# Substitutions in a minibinder designed against YbeY

The target is the endoribonuclease YbeY from Cyanophyceae.

Target sequence: MLELDCTGDLVDHALVNLPWQDWLTYWLTDLKPPLAPSYELGLRLTDDGEIQALNRDYRGQDVPTDVLAFSALEVGVPWVADAPLFLGDIVISVPTAQRQAAPGALTNELAWLAAHGLLHLLGWDHPDAPRLTQMLAKQEALLKQIGLGAPESYCE

Starting binder sequence: RKYKSVRVEVLELKEIDGSGIWDAYLEIYLEDDDGEEEEVYVEKENLTKKEAKEFRREQVWLIAALL

Co-folded model of the target and the binder:
């Protein structure tokens, strides 16, 4: 159903070995993506330096950030019949996630950010407060599917 | 130079006969403010799977930056 390319050569390998395949498959199934025989996406766990360079080079913002999402659907990549549908890439800064997470809650924060990225790959956006509220509520529901809740830091 | 729009016609990865060797293809049309279209076609051959996926990732990111 999902071909996941998870990489993280600049961070603790244990984080790359989290059950991302299962989590993203659950979430993708719930989100009802465009119909295709299978899906592809990339997940990269990285450091502040790399994500800052990506944010600068591709988003015009020379600052670190917690998550970047690059949607293949948004840019209009055509789907080839009977091929996997490429959704795009999610990039997460582990050091930024660590700073945002409550003590001992790094995994929860990483899952939160990955869910956020997946929603963006599928065309969700939060240009105003009502849509941000809807998106955050969906992220919480996705985390509950894997036995987690919204991170404490997100609550204000 | 900014473009008014970008249309992606092809962005594909193809493995050659199950060999572990991959080719990658991009075809896009760029429309400027005067309505004139420019075609950009890129073909990369003899890639590993990792290199082909990196090509696809970079094209998505570059196209997103143009919008």
């Amino acid at each position: 159903m999902l071909e996941l390319d998870c990489t993280g050569d600049l961070v603790d390998h244990a984080l790359v070995n989290l059950p991302w395949q299962d989590w993203l498959t659950y979430w993708l199934t719930d989100l009802k993506p465009p119909l295709a025989p299978s899906y592809e996406l990339g997940l990269r766990l990285t450091d502040d330096g790399e994500i800052q360079a990506l944010n600068r080079d591709y988003r015009g913002q020379d600052v670190p950030t917690d998550v970047l999402a690059f949607s293949a659907l948004e840019v209009g990549v055509p789907w080839v019949a009977d091929a996997p549908l490429f959704l795009g890439d999610i990039v997460i800064s582990v050091p930024t996630a660590q700073r945002q997470a409550a003590p001992g809650a790094l995994t929860n924060e990483l899952a939160w950010l990955a869910a956020h990225g997946l929603l963006h790959l599928l065309g969700w956006d939060h240009p105003d407060a009502p849509r941000l509220t809807q998106m955050l509520a969906k992220q919480e529901a996705l985390l509950k599917q894997i036995g987690l809740g919204a991170p404490e830091s997100y609550c204000e | 130079r900014k473009y008014k729009s970008v249309r992606v016609e092809v962005l594909e990865l193809k493995e050659i006969d199950g060999s572990g060797i991959w080719d990658a293809y991009l075809e896009i049309y760029l429309e400027d403010d005067d309505g004139e279209e420019e075609e950009v076609y890129v073909e990369k051959e003899n890639l590993t799977k990792k290199e082909a996926k990196e090509f696809r990732r970079e094209q998505v990111w570059l196209i997103a930056a143009l919008l």

Every structure and outcome described here came from computer prediction rather than from an assay.

## The binder's helix and the target's charged residues

The first mutant, Lys49Phe, was predicted to be neutral. Lys49, in the binder's helix, had formed a salt bridge with Glu3 on a strand of the target. The phenylalanine gave that up and only grazed the target's Glu40, while the binder's Arg57 came near a like charge, the target's Arg44. The Glu3 pairing appeared dispensable, as exposed salt bridges often are, and the starting design was kept.

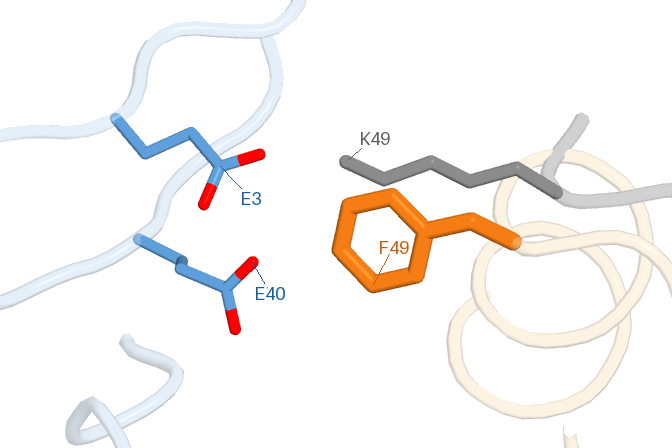
Lys49Phe is shown with the target's Glu3 and Glu40, with the old side chain in gray, the new one in orange and target residues in blue. Here and below, any dashes link polar atoms that lie close in one sampled model; the text goes by what most predictions agree on, which may be fewer bonds.

Ala64Ser, near the far end of the same helix, was favored by the calculation. The alanine had only brushed the target's Val75, whereas the serine made a hydrogen bond to the target's Arg59. A hydroxyl adds little bulk, so it probably supplied a partner for the arginine without crowding its neighbors. This mutant became the best design so far, and Ser64 was carried forward.

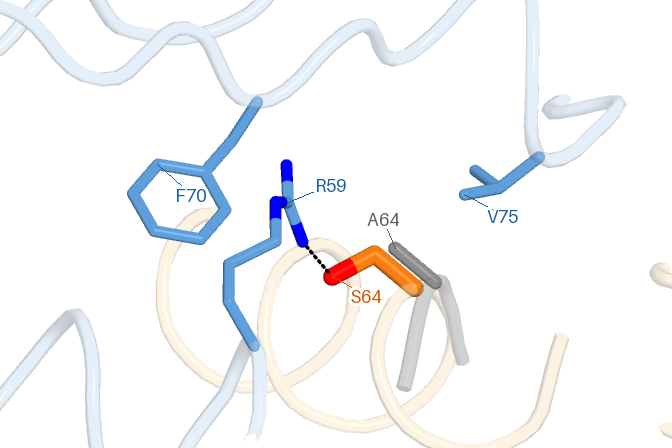
Ala64Ser is shown with the target's Arg59, Phe70 and Val75.

Lys53His and Ile63Val, made together in the helix, were predicted to diminish binding. Lys53 had formed salt bridges with the target's Glu3, Asp5 and Glu40, which the shorter, mostly uncharged histidine hardly reached. Val63 still lay against the target's Val75, as the isoleucine had. Elsewhere, the binder's Arg57 gained salt bridges to the target's Asp5 and Asp89, but the binder's Trp61 lost its hydrogen bond to Asp89 and its packing against Asp89 and Val91. The cost could not be assigned to either substitution alone, and neither was kept.

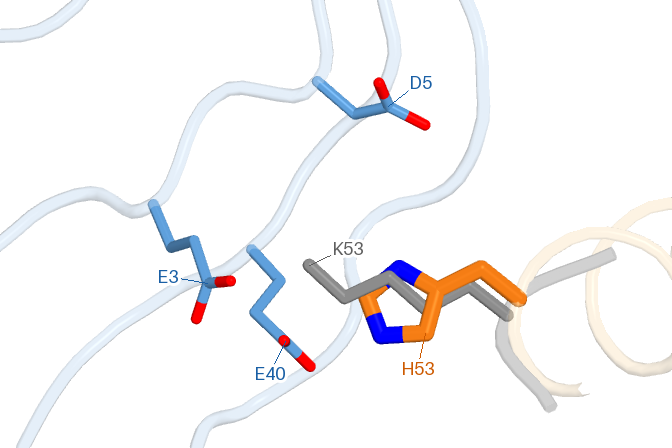
Lys53His is shown with the target's Glu3, Asp5 and Glu40.

## The first strand and the flanks of the helix

Val10Pro, in the binder's first strand, was strongly disfavored by the calculation. The proline actually sat more closely against the target's Pro78 than the valine had, and the binder's Arg57 again paired with Asp5 and Asp89. However, the binder's Val8 and Leu11 both came away from the target's Val77, and Lys49 lost its salt bridge to Glu3. Proline has no backbone NH and fits poorly within a strand, so it probably distorted the segment that presented those hydrophobic neighbors.

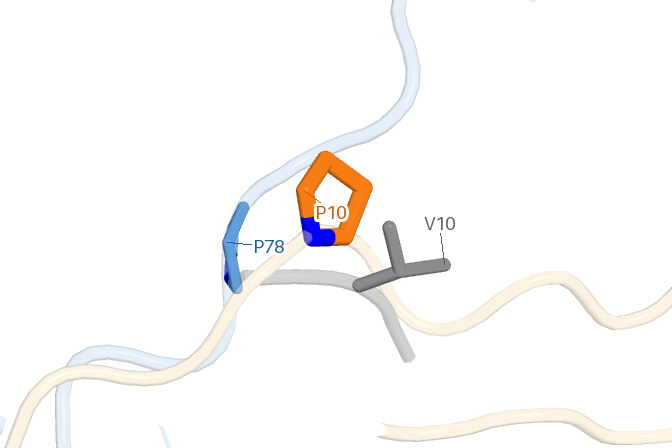
Val10Pro is shown with the target's Pro78.

Back in the helix, Lys53Glu was expected neither to help nor to hurt. The charge reversal removed the salt bridges to the target's Glu3, Asp5 and Glu40 and placed a carboxylate near Glu40. The binder's Arg57 picked up salt bridges to Asp5 and Asp89, which may have compensated. Lys53 was not replaced, but it was evidently not essential, so the loss of its charge seemed an insufficient explanation for the earlier double mutant.

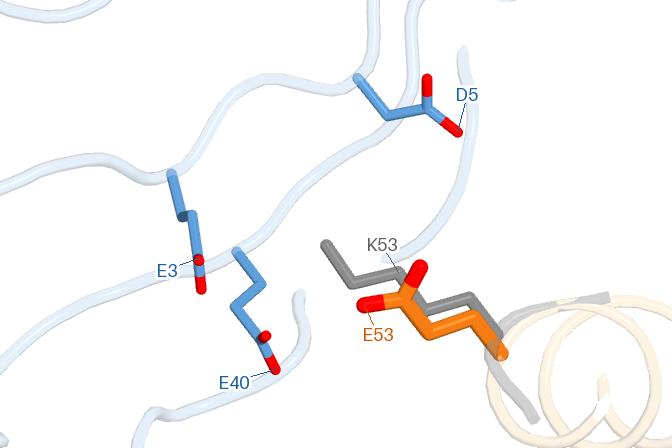
Lys53Glu is shown with the target's Glu3, Asp5 and Glu40.

At the binder's C-terminus, Leu67Arg was predicted to leave binding about the same. The leucine had rested against the target's Val75, while the arginine found no lasting partner. That terminal hydrophobic contact apparently contributed little, and the best design so far stood unchanged.

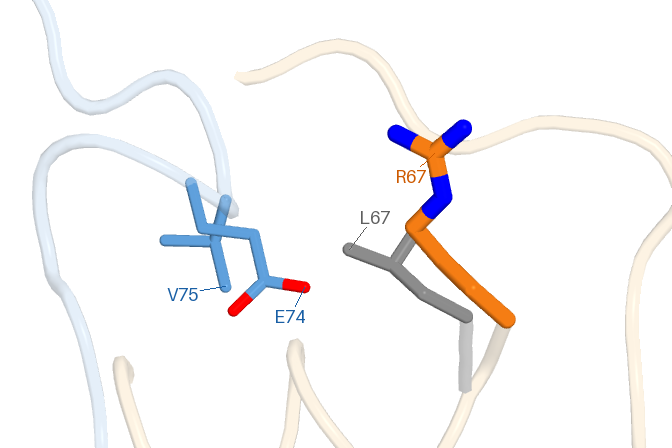
Leu67Arg is shown with the target's Glu74 and Val75.

The helix substitution Arg56Met was predicted to be highly deleterious. Arg56 had both formed a salt bridge with the target's Glu40 and lain against the ring of its Phe86. Methionine did neither and made only glancing contact with Val77. The changes spread through the binder: Glu12 left the target's Val80, Lys49 lost Glu3 and Lys53 lost Asp5. New contacts from Val6 to the target's Val75, and from Arg57 to Asp5 and Phe86, did not make up for this. Arginine's long chain and flat, charged tip suit an acid beside an aromatic ring, and that combination probably held the binder in register.

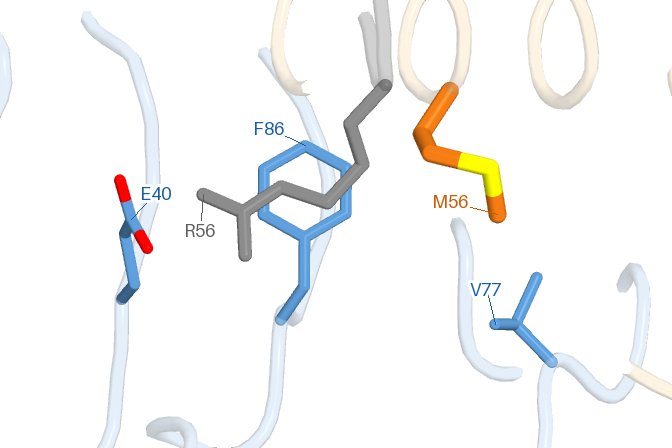
Arg56Met is shown with the target's Glu40, Val77 and Phe86.

The calculation was indifferent to Glu9Ser in the first strand. Both side chains merely skimmed the target's Pro78, so neither length nor charge seemed to matter much here. Glu9 stayed.

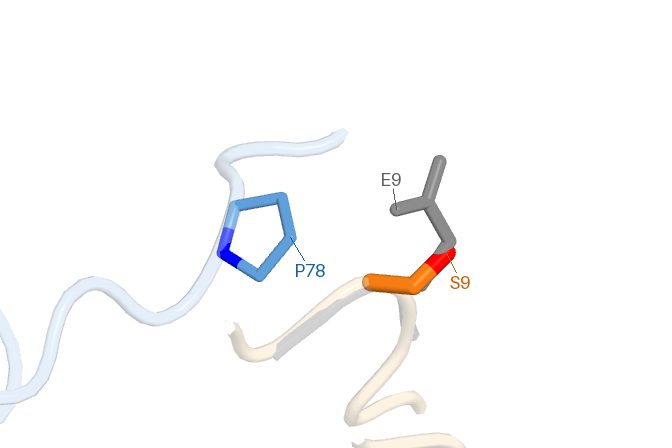
Glu9Ser is shown with the target's Pro78.

## The Tyr58 and Asp89 surface and the periphery

Trp61Arg, in the binder's helix, was predicted to boost binding. The tryptophan had been nestled among the target's Leu54, Tyr58, Phe70, Asp89 and Val91, with a hydrogen bond to Asp89. Arginine kept the packing against Tyr58 and Phe70 and formed a salt bridge with Asp89. The binder's Glu58 also gained a hydrogen bond to the target's Tyr58, while Lys53 lost its pairing with Glu40.

Although this site looked largely hydrophobic, it contained a carboxylate, and arginine probably did better by answering that charge while still lying along the aromatic rings. The mutant, now carrying Arg61 and Ser64, became the best design so far.

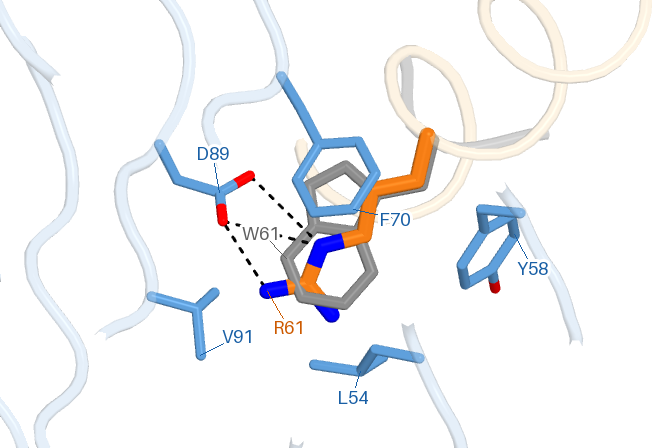
Trp61Arg is shown with the target's Leu54, Tyr58, Phe70, Asp89 and Val91.

Glu38Ile, in the binder's third strand, was predicted to have no appreciable effect. Neither residue made a persistent contact with the target, so the added hydrophobic surface had nothing on YbeY to cover. It was not retained.

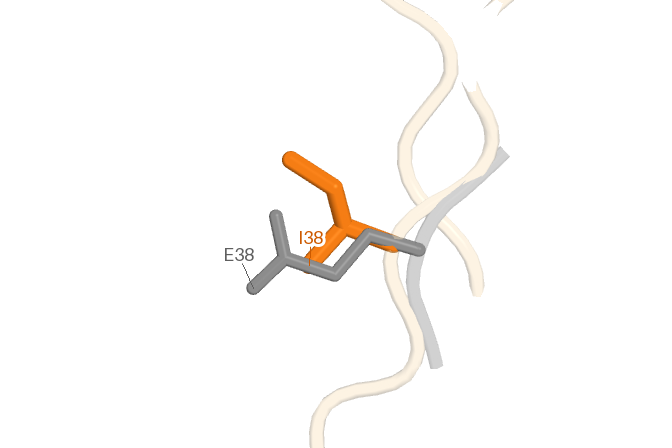
Glu38Ile is shown, with no target residue near enough to be drawn.

Val10Ala was predicted to be neutral and was not kept either. Alanine, like valine, only grazed the target's Pro78. That the side chain could be trimmed so freely supported the inference that proline's penalty at this position had come from the backbone.

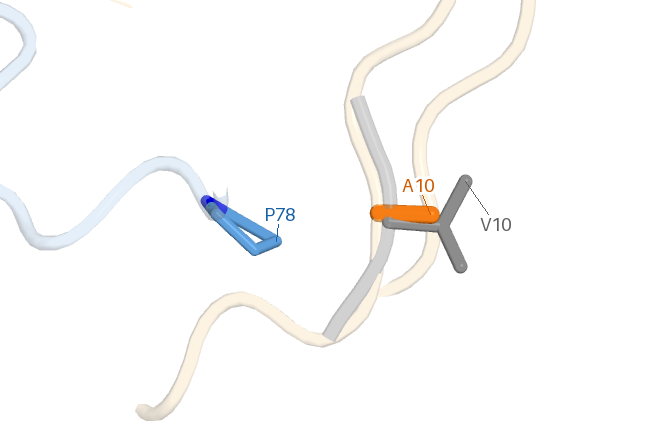
Val10Ala is shown with the target's Pro78.

Leu62Ile, in the helix, was neither favored nor disfavored by the calculation. Leucine had leaned on the target's Tyr58, and isoleucine touched it more lightly. The looser contact carried no evident cost, and Leu62 remained in the best design so far.

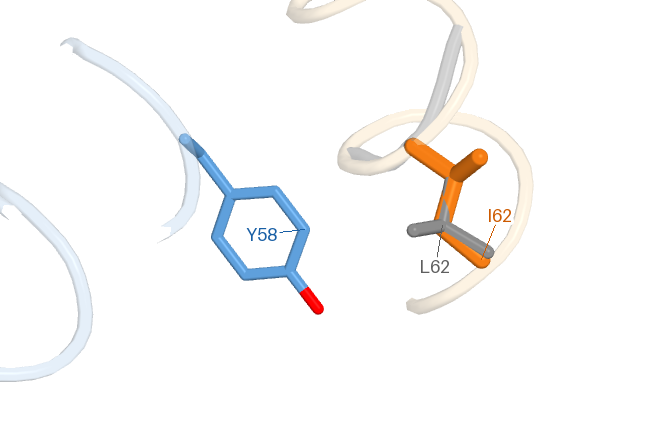
Leu62Ile is shown with the target's Tyr58.

Lys50Gln was likewise expected to make no real difference. This position near the start of the helix did not engage the target with either side chain, so removing its charge broke no interaction across the interface. Lys50 stayed.

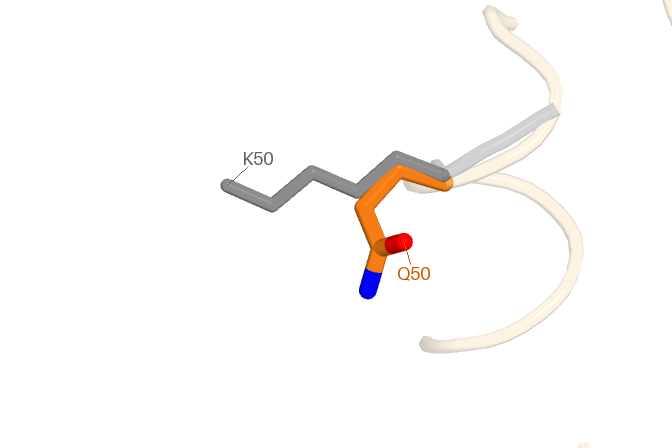
Lys50Gln is shown, with no target residue within drawing range.

## The Val75 to Val80 stretch and the end of the helix

For Glu12Val, in the first strand, the prediction was again neutral. The glutamate had lain against the target's Val80, presumably through its methylene groups, and the shorter valine scarcely reached that residue. Greater hydrophobicity brought no advantage at this edge, and Glu12 was kept.

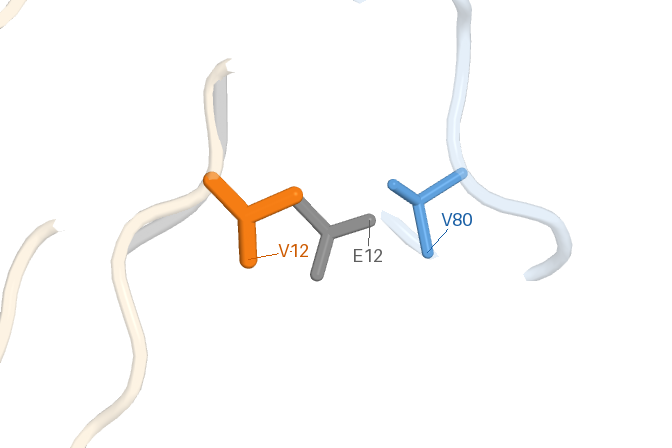
Glu12Val is shown with the target's Val80.

Next door, Leu11Val was expected to hurt. Valine still met the target's Val77, as leucine had, but the binder's Val8 lost contact with Gly76 and its Glu58 lost the hydrogen bond to Tyr58. Lys53 regained its salt bridge to the target's Glu40. The contacts at position 11 did not explain the result by themselves. Possibly leucine's reach and shape set the spacing between strand and loop, and the shorter side chain let the binder shift.

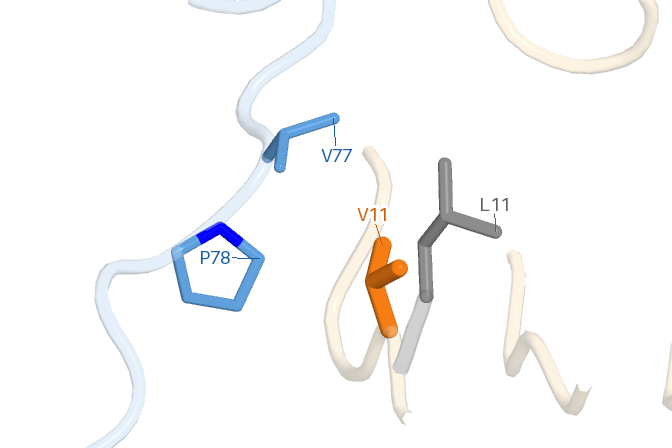
Leu11Val is shown with the target's Val77 and Pro78.

Leu62Ile combined with Leu67Ala was predicted to be beneficial. Ile62 sat against the target's Tyr58 much as leucine had, while the terminal alanine gave up the contact with Val75 and made no other. Since Leu62Ile alone had been neutral in the same background, the gain pointed to Leu67Ala or to the pairing. The contacts offered no clear reason for it, and losing the Val75 contact had brought no gain with Leu67Arg. A small terminal residue may simply have let the helix end settle more easily. Both substitutions were carried into the new best design so far.

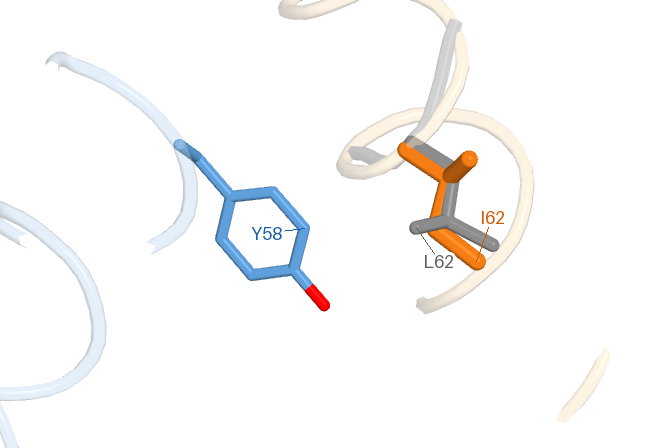
Leu62Ile is shown with the target's Tyr58.

Val8Arg with Leu11Met, both in the first strand, was predicted to diminish binding sharply. Val8 had fitted against the target's Gly76, Val77 and Pro78. Arg8 instead lay along Val75 and Pro78, made a backbone-to-backbone hydrogen bond with Val75, and hydrogen-bonded to the backbone of Gly76. Met11 left Val77 and only brushed Phe86. The binder's Val6 gained contact with Val75, while Glu12 lost Val80. Neither substitution could be blamed alone, but together they abandoned Val77, and the new hydrogen bonds apparently could not replace that hydrophobic fit. The pair was discarded.

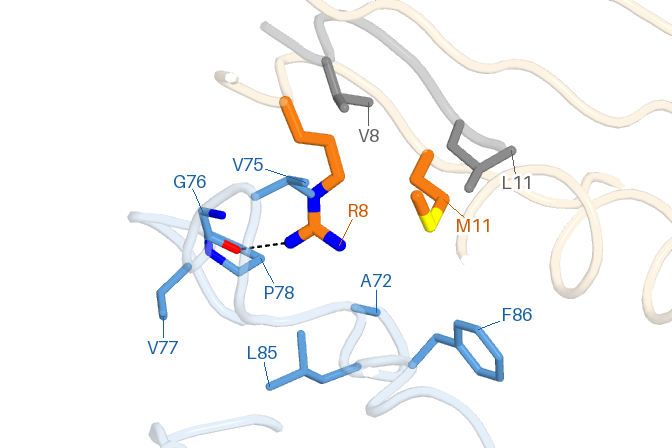
Val8Arg and Leu11Met are shown with the target's Ala72, Val75, Gly76, Val77, Pro78, Leu85 and Phe86.

## The complex as a whole

The best design overall carried Trp61Arg, Leu62Ile, Ala64Ser and Leu67Ala. The calculation favored it over the starting design by a wide margin, and its interface was predicted with confidence.

Final binder sequence: RKYKSVRVEVLELKEIDGSGIWDAYLEIYLEDDDGEEEEVYVEKENLTKKEAKEFRREQVRIISALA

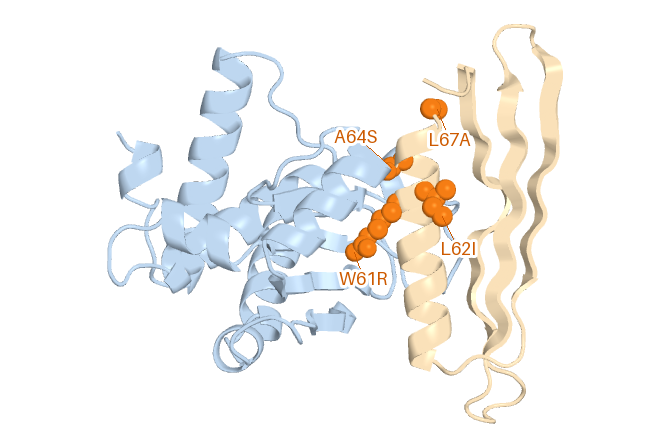
The whole final complex is shown with the target in pale blue, the binder in pale orange and the side chains that differ from the start as orange spheres.

The predictions favored a helix that matched YbeY's mixture of charged and aromatic residues. Arginine suited binder position 56, between the target's Glu40 and Phe86, and position 61, where it paired with Asp89 and in the final model lay against Leu54, Tyr58 and Phe70. A small hydrogen-bonding residue, serine, suited position 64 opposite the target's Arg59. Around these, the binder's Val60 met Phe70, Ala72 and Phe86, Ile63 met Val75, and Ile62 and Ala65 met Tyr58, although Val60 and Ala65 were never varied and Ile63 never alone. Alanine at the terminus was favored in the company of Ile62.

On the first strand, the predictions favored keeping Val8 and Leu11 as an aliphatic surface against the target's Gly76, Val77 and Pro78. Binder positions 9, 12, 38 and 50 tolerated the changes tried, and the lysines at 49 and 53 were individually replaceable despite their salt bridges. The changes to avoid, by these calculations, were replacing Arg56 with an uncharged side chain such as methionine, putting proline at position 10, shortening Leu11, and trading the strand's fit against Val77 for polar contacts.